User: The target is phosphoribosyl-AMP cyclohydrolase from a Calditrichota bacterium, and the binder is an antibody Fv.

Target sequence: MSFLRKKKHGSNGHGARQGSGEFVLDDEHQVVLNSRGLVPVVLQDIISDEVLHLGYMDRWALNSTLEEKTVYYYRRSSGRLEKFGEKKGLEYEVKSIKLDRSRRSILMKVLSRDESTVIESSFIHEIEVLTER

Starting antibody: VH: EVQLQESGPSLVKPSQTLSLTCSVTGDSVTRFYWSWIRKFPGNKLEYMGYITISGKPTYHPSLKSRISITRDTSKNQHYLQLSSVTTEDTATYYCANIYFDYWGEGTLVTVSA VL: DIVLTQSPATLSVTPGDSVSLSCRASQSVSNMLHWYQQKSHESPRLLIKYASNLESGIPSRFSGSGSGTDFTLSINSVETEDFGMYFCQQDGTDYWTFGGGTKLEIK

Predicted structure:
Amino acid sequence: MSFLRKKKHGSNGHGARQGSGEFVLDDEHQVVLNSRGLVPVVLQDIISDEVLHLGYMDRWALNSTLEEKTVYYYRRSSGRLEKFGEKKGLEYEVKSIKLDRSRRSILMKVLSRDESTVIESSFIHEIEVLTER
Amino acid sequence: EVQLQESGPSLVKPSQTLSLTCSVTGDSVTRFYWSWIRKFPGNKLEYMGYITISGKPTYHPSLKSRISITRDTSKNQHYLQLSSVTTEDTATYYCANIYFDYWGEGTLVTVSA
Amino acid sequence: DIVLTQSPATLSVTPGDSVSLSCRASQSVSNMLHWYQQKSHESPRLLIKYASNLESGIPSRFSGSGSGTDFTLSINSVETEDFGMYFCQQDGTDYWTFGGGTKLEIK
């Protein structure tokens, strides 16, 4: 309730917008959730610019991510929120947030809170791109 | 597999505080938002409030002066307290996750002089 | 508060009948409306989320439709296990609410 209150001018609250399929990120920005209440989110390492992951957030993942500045995502296979990197003992701090032009996807630049660990991309299967000559 | 079980007294006197426990098994209490819902006689359901992954509660405004939702991560439990109860608080109380796909069995609490 | 009005309050049917249950919201909730079943002496069970998305493990005879203010839960060929209460619930606003329910009972 209180964390999911409607936005006010001069307040940096966030939450679902009444009567719409949107989630308000701040006073000036909102994202459109799809028909299952989700938005795709790209995670990118702020130091190397490597794309780390493509995941999905629902309103609760967005809420916790914005509240804690720590990446949570909605894991569709389990139906629960997960902290990104938790199985490896890692946490990722949100450093910046951008929306695409249509406000239907999010780019988050993130930084690992664990100084001793190299951030690994989940994009690990390489496919050769064949070119014709 | 997540399982939820409510426990607490089945009878509470008016003006007292109703206190209920939701015990979570099969996963950590810190991995979900947890909520409380009650069902009145006559089958009316009322959402009461929730607690976030970080332990921050949010309450329905109609209950805001009387309700407290807390948790104990070491016991893997979350709790409902409702103060200054009246006979109108007689209901079956359920704990659930925020997605309402995991519910406890419910516990009937009767408020009677 | 957004009021969810369910109709009919009671629906008496014979197994095999196909039925539709209505939920009307006093204001638009977009697609943020969900349907639950509650049988006697059981906790509620989620059937449909976001108006039309069938929850895993729910029989395909259940379906949902609608958006905005008018929503329908349909049961194609009611089975004996389907009798009980059906509730709609909205979470498209600050104050989540449930409908008053429709009782599905044997004729």

What is the site like?

Reply: It spans a helix bearing tryptophan and glutamates, strands presenting tyrosines, arginine and leucine, and several loops. All effects on binding are estimated from structural models and have not been tested by experiment.

H: and L: mark the antibody's heavy and light chains, and unprefixed residues belong to the target. Numbering is sequential along each chain.

User: The first step changes H: phenylalanine 32 to leucine and H: tyrosine 50 to phenylalanine. What happens?

Reply: H:Phe32 in CDR-H1 rests against Arg80, and H:Tyr50 in CDR-H2 against Trp60. Predicted binding is about the same, so the starting antibody remains the template, the best design so far and the basis for the next substitution. The leucine only grazes Arg80, while the new phenylalanine still meets Trp60, suggesting that this contact needs no hydroxyl.

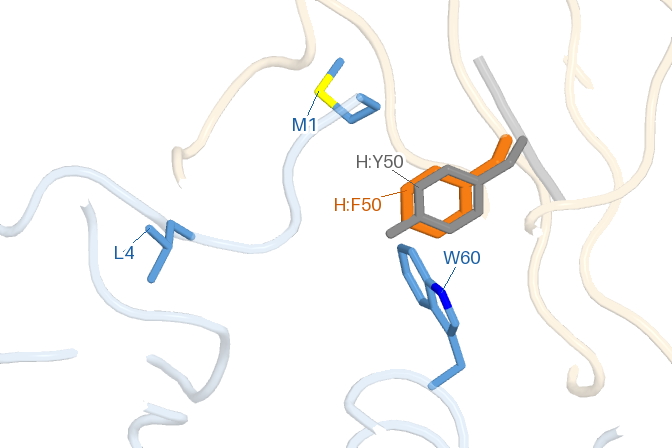
H: tyrosine 50 to phenylalanine near Met1, Leu4 and Trp60, with the old side chain gray, the new one orange and target residues blue. Dashes in these pictures mark polar contacts in a single prediction; the text goes by what most predictions agree on, which may be fewer bonds.

User: What about H: tyrosine 99 to histidine?

Reply: This CDR-H3 tyrosine hydrogen-bonds to Asp58 and lies against Asp58, Trp60 and Tyr74. The substitution is favored by the calculation and enters the template. Histidine keeps the hydrogen bond and both aromatic neighbors, while H:Arg31 gains contact with Arg80 and hydrogen bonds to the Leu81 backbone. The smaller ring may let the heavy chain settle closer.

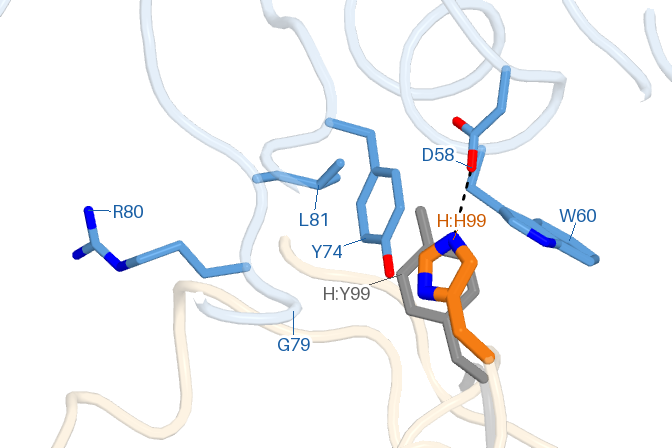
H: tyrosine 99 to histidine, with Asp58, Trp60, Tyr74, Arg80 and Leu81.

User: And H: tyrosine 50 to serine?

Reply: The tyrosine ring sits against Trp60. With serine, predicted binding is much weaker, and the template keeps tyrosine. Serine makes no lasting target contact, and new contacts elsewhere, H:Ile53 with Glu68 and H:Tyr102 with Gly79, do not compensate. Since phenylalanine is tolerated in the earlier pair, the ring is probably what matters.

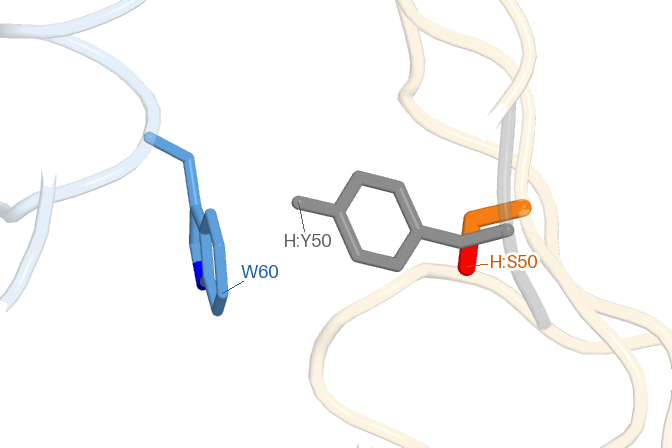
H: tyrosine 50 to serine, beside Trp60.

User: How do H: arginine 31 to histidine and H: isoleucine 53 to valine fare together?

Reply: H:Arg31 in CDR-H1 forms a salt bridge with Glu86, bonds to the Leu81 backbone and lies against the likewise positive Arg80. H:Ile53 in CDR-H2 touches Ser64, Tyr72 and Leu81. The pair is predicted to be advantageous, and both are carried forward.

Histidine gives up the salt bridge but hydrogen-bonds to Arg80 and keeps the backbone pairing with Leu81. Valine retains Tyr72 and Leu81. Relief of charge repulsion is a plausible reason, though neither substitution can be credited alone.

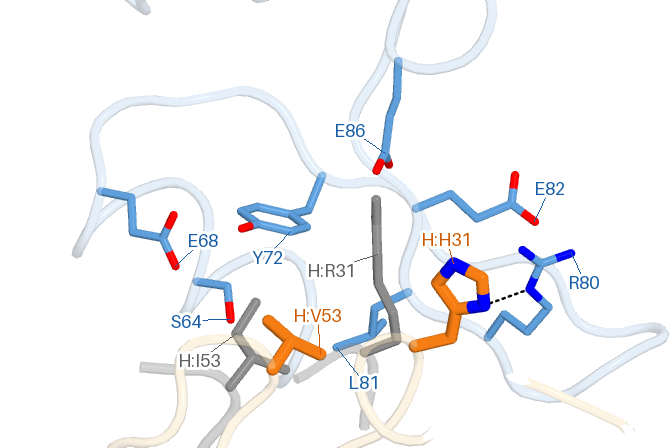
H: arginine 31 to histidine and H: isoleucine 53 to valine, with Ser64, Tyr72, Arg80, Leu81 and Glu86.

User: What does H: aspartate 27 to glutamate do?

Reply: H:Asp27 in CDR-H1 lies against Arg80 in a salt bridge. The calculation disfavors glutamate, so aspartate stays. The bridge survives, while L:Asp94 loses a backbone hydrogen bond with Ser2. The local contacts do not explain the result.

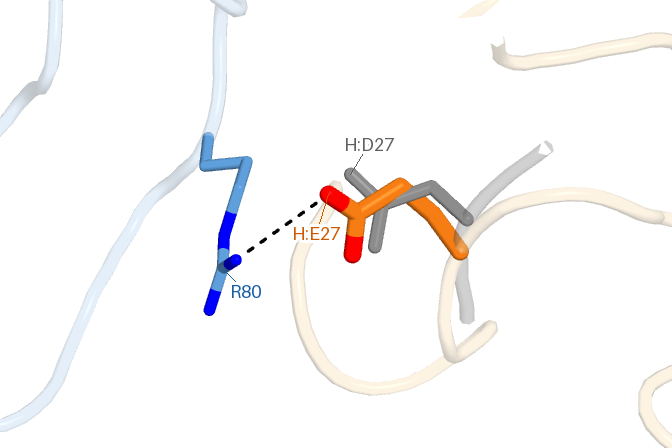
H: aspartate 27 to glutamate, beside Arg80.

User: What about H: tyrosine 33 to phenylalanine?

Reply: This CDR-H1 tyrosine touches Trp60 and Leu81 and hydrogen-bonds to Asn63, Ser64 and the Trp60 backbone. Predicted binding is weaker, and the template is unchanged. Phenylalanine preserves the ring contacts but none of those hydrogen bonds, which points to the missing hydroxyl as the cause.

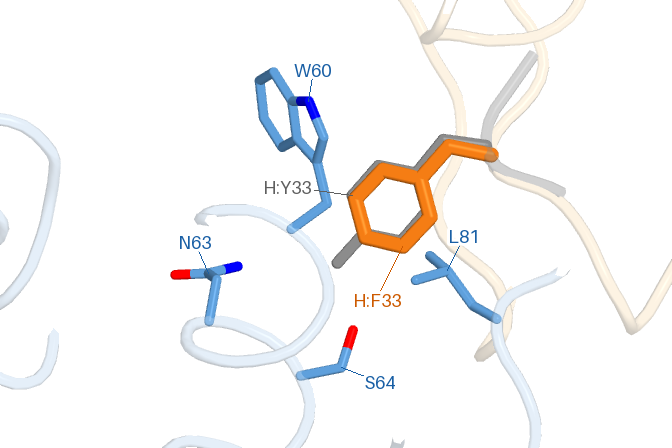
H: tyrosine 33 to phenylalanine, with Trp60, Asn63, Ser64 and Leu81.

User: On the light chain, what comes of L: aspartate 94 to asparagine?

Reply: L:Asp94 in CDR-L3 hydrogen-bonds through its backbone to Ser2. The substitution is predicted to be tolerated, without a gain, and is not adopted. Asparagine loses Ser2 and only brushes Gln18, so the link to the target's N-terminus probably contributes little.

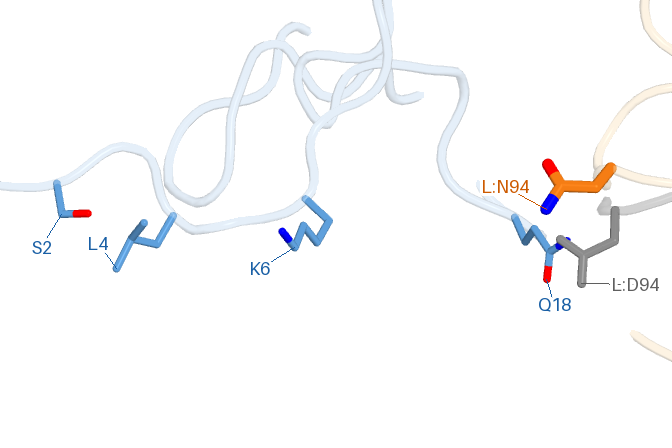
L: aspartate 94 to asparagine, with Ser2, Leu4, Lys6 and Gln18.

User: And H: lysine 56 to arginine?

Reply: H:Lys56 in CDR-H2 forms a salt bridge with Glu67 on the helix. The calculation has no clear preference, so lysine remains. Arginine makes the same bridge, and either positive group appears to serve.

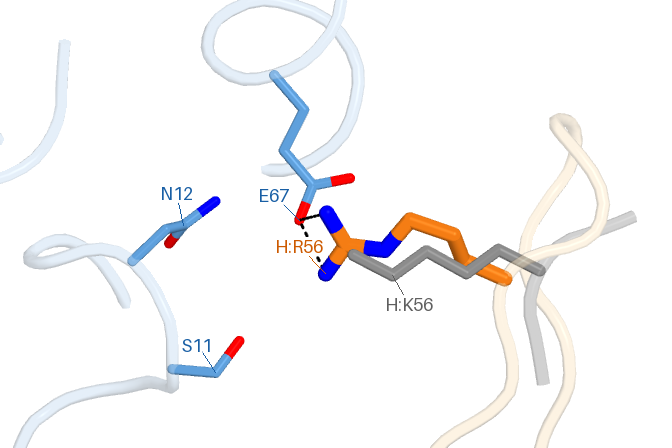
H: lysine 56 to arginine, with Ser11, Asn12 and Glu67.

User: What happens with L: tryptophan 96 to leucine?

Reply: This CDR-L3 tryptophan contacts Met1, Phe3 and Trp60. Predicted binding is stronger, and leucine joins the template. Of those partners it keeps only Trp60, and the surrounding contacts shift. Hydrogen bonds form between L:Gln27 and Gln18, the backbones of L:Ser28 and Gly19, and the L:Thr93 backbone and Arg59. Meanwhile L:Asp91 loses its salt bridge with Arg59, and backbone bonds from L:Gly92 to Gly19 and L:Asp94 to Ser2 disappear. A smaller hydrophobic side chain may let the light chain fit the target loop better.

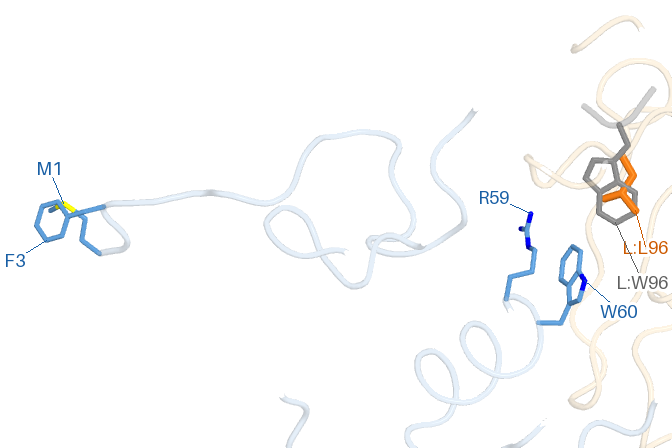
L: tryptophan 96 to leucine, with Met1, Phe3, Arg59 and Trp60.

User: The next step pairs H: aspartate 27 to tryptophan with H: phenylalanine 32 to aspartate. How does it fare?

Reply: H:Asp27 pairs with the charge of Arg80, while H:Phe32 covers Gly79 and Arg80. The combination is predicted to be severely damaging and is dropped. Tryptophan touches Arg80 without a salt bridge, and the new aspartate scarcely reaches Leu81. H:His31 loses its packing against Arg80 and its backbone bond with Leu81, and H:Val53 also loses Leu81. The hold on this strand seems to loosen broadly, though the two substitutions' effects cannot be separated.

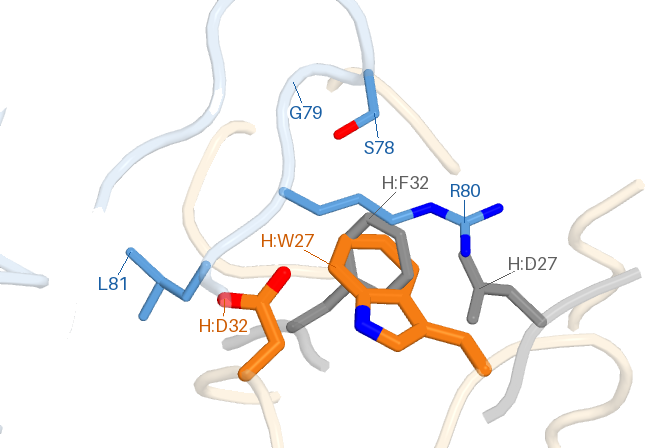
H: aspartate 27 to tryptophan and H: phenylalanine 32 to aspartate, with Ser78, Gly79, Arg80 and Leu81.

User: What does H: tyrosine 33 to phenylalanine do on the current template?

Reply: The tyrosine still touches Trp60 and Leu81 and bonds to Asn63, Ser64 and the Trp60 backbone. Phenylalanine is again disfavored by the calculation and left out. Only the ring contacts persist, strengthening the case for the hydroxyl.

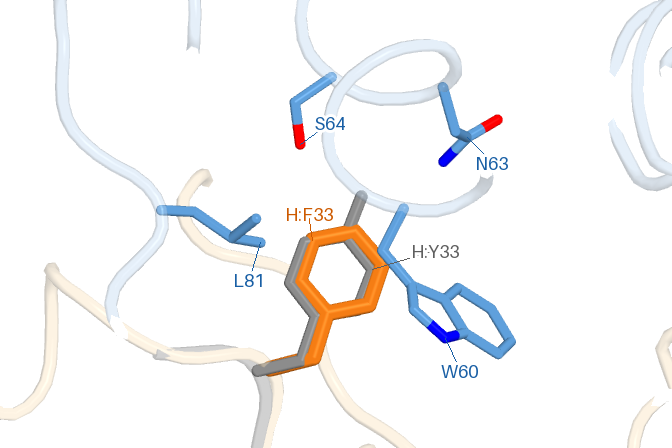
H: tyrosine 33 to phenylalanine, among Trp60, Asn63, Ser64 and Leu81.

User: How about L: asparagine 53 to phenylalanine?

Reply: L:Asn53 in CDR-L2 hydrogen-bonds to the Ser35 backbone and leans on Arg36. Predicted binding hardly changes, so asparagine stays. Phenylalanine lies against both residues, perhaps making up in surface contact for the lost bond.

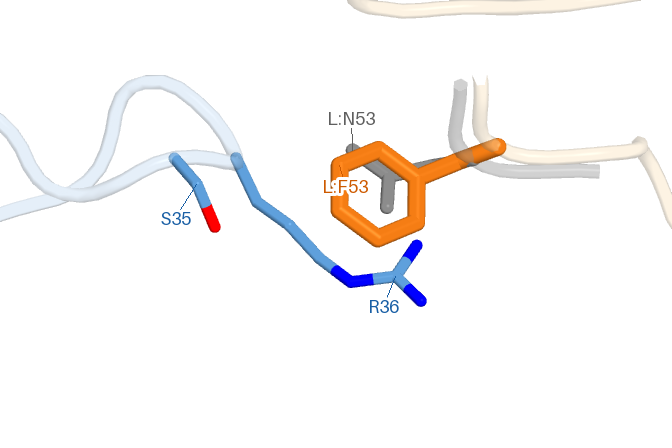
L: asparagine 53 to phenylalanine, beside Ser35 and Arg36.

User: And L: glycine 92 to tyrosine?

Reply: This CDR-L3 glycine has only glancing contact with Ala16, Arg17, Gln18 and Arg59. Tyrosine is predicted to be neutral, leaving the template as it is. It rests on Arg17 and bonds through its backbone to Arg59, but L:Gln27 and L:Ser28 lose their hydrogen bonds to Gln18 and Gly19. The gains and losses may cancel.

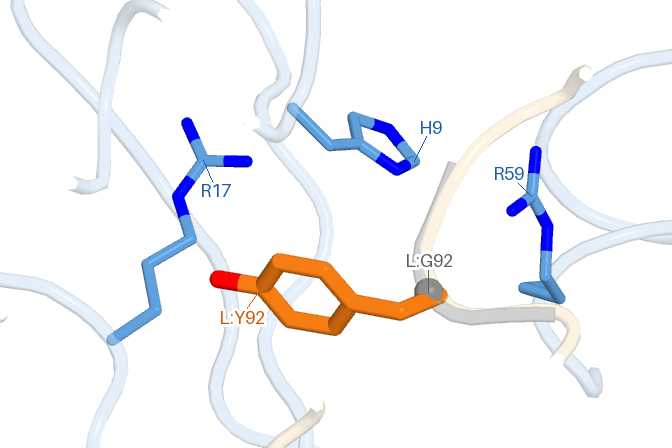
L: glycine 92 to tyrosine, with His9, Arg17 and Arg59, the old binder overlaid on the new pose.

User: What about H: lysine 56 to arginine on this template?

Reply: The lysine still pairs with Glu67. Predicted binding is again about equal, and lysine is retained. Arginine reproduces the salt bridge, consistent with charge mattering more than shape here.

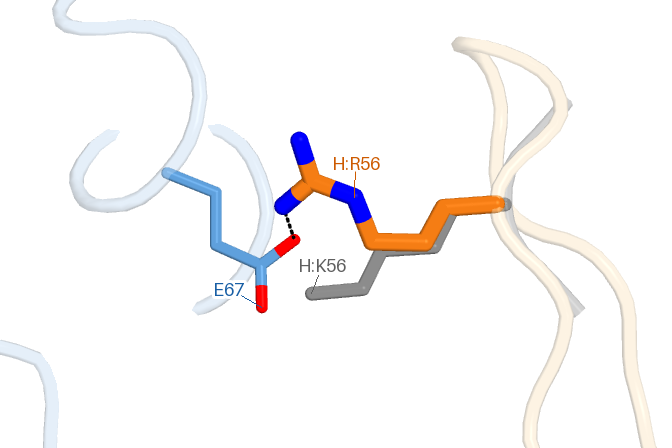
H: lysine 56 to arginine, beside Glu67.

User: What follows from H: threonine 58 to serine?

Reply: H:Thr58 in CDR-H2 has no persistent target contact. Neither residue is clearly favored by the calculation, so threonine remains. Serine makes no lasting contact either, so the lost methyl group probably lies outside the interface.

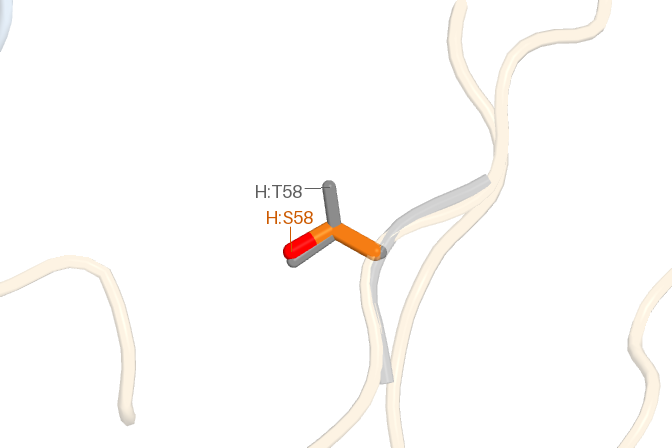
H: threonine 58 to serine, with no target residue near enough to draw.

User: And L: serine 30 to threonine?

Reply: L:Ser30 in CDR-L1 skims Gly19, Ser20 and Gly21. The substitution is predicted to be tolerated but brings no advantage and is not kept. Threonine sits more closely against Ser20 and Gly21, which may be offset by the loss of hydrogen bonds from L:Gln27 to Gln18 and L:Ser28 to Gly19.

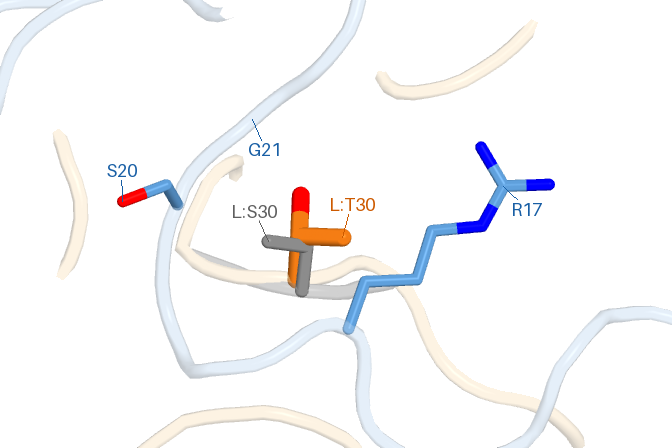
L: serine 30 to threonine, with Arg17, Ser20 and Gly21, the old binder overlaid on the new pose.

User: What about L: serine 28 to arginine?

Reply: This CDR-L1 serine touches Gly19 and hydrogen-bonds to its backbone. Predicted binding stays about level, and the template keeps serine. Arginine only grazes Gln18 and Gly19, suggesting that the serine's bonds are dispensable.

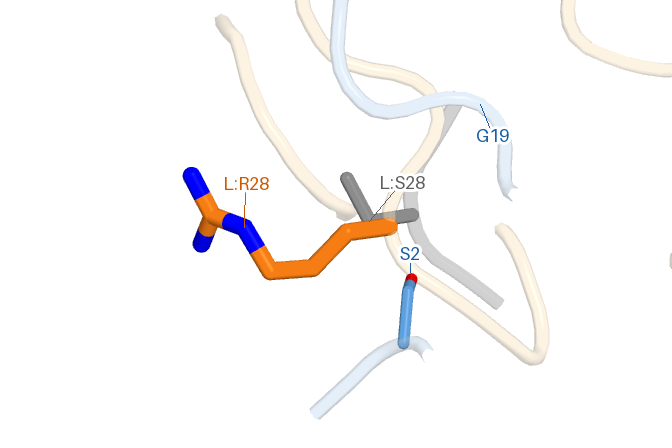
L: serine 28 to arginine, with Ser2 and Gly19.

User: Which design is best overall?

Reply: It carries H: arginine 31 to histidine, H: isoleucine 53 to valine, H: tyrosine 99 to histidine and L: tryptophan 96 to leucine. Its predicted binding is much stronger than the starting antibody's, and its interface is modeled with confidence.

Final sequence: VH: EVQLQESGPSLVKPSQTLSLTCSVTGDSVTHFYWSWIRKFPGNKLEYMGYITVSGKPTYHPSLKSRISITRDTSKNQHYLQLSSVTTEDTATYYCANIHFDYWGEGTLVTVSA VL: DIVLTQSPATLSVTPGDSVSLSCRASQSVSNMLHWYQQKSHESPRLLIKYASNLESGIPSRFSGSGSGTDFTLSINSVETEDFGMYFCQQDGTDYLTFGGGTKLEIK

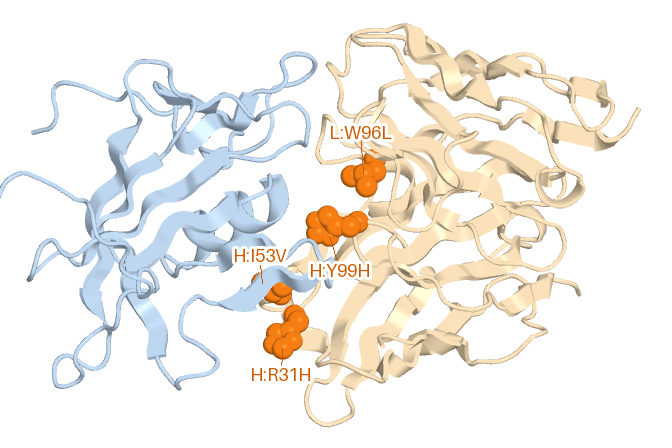
The whole final complex, with the target pale blue, the binder pale orange and side chains that differ from the start as orange spheres.

User: What does this target want from a binder?

Reply: The predictions favor surrounding Trp60 with hydrophobic and aromatic side chains of suitable size. That means a ring at H:50, tyrosine at H:33 to hydrogen-bond to the helix, and the smaller histidine at H:99 and leucine at L:96, alongside the unvaried H:Ile98.

Along Arg80 and Leu81, they favor aspartate at H:27, with H:His31 and H:Val53 as a pair. H:Phe32 adds nonpolar contact there, although leucine is tolerated in one combination. Either lysine or arginine at H:56 suits Glu67. The light-chain contacts at L:28, L:30, L:53, L:92 and L:94 appear more forgiving, accepting the substitutions tried without a predicted gain.

The calculations advise against removing the ring at H:50 or the hydroxyl at H:33, lengthening the acid at H:27, or combining a bulky neutral residue at H:27 with an acid at H:32.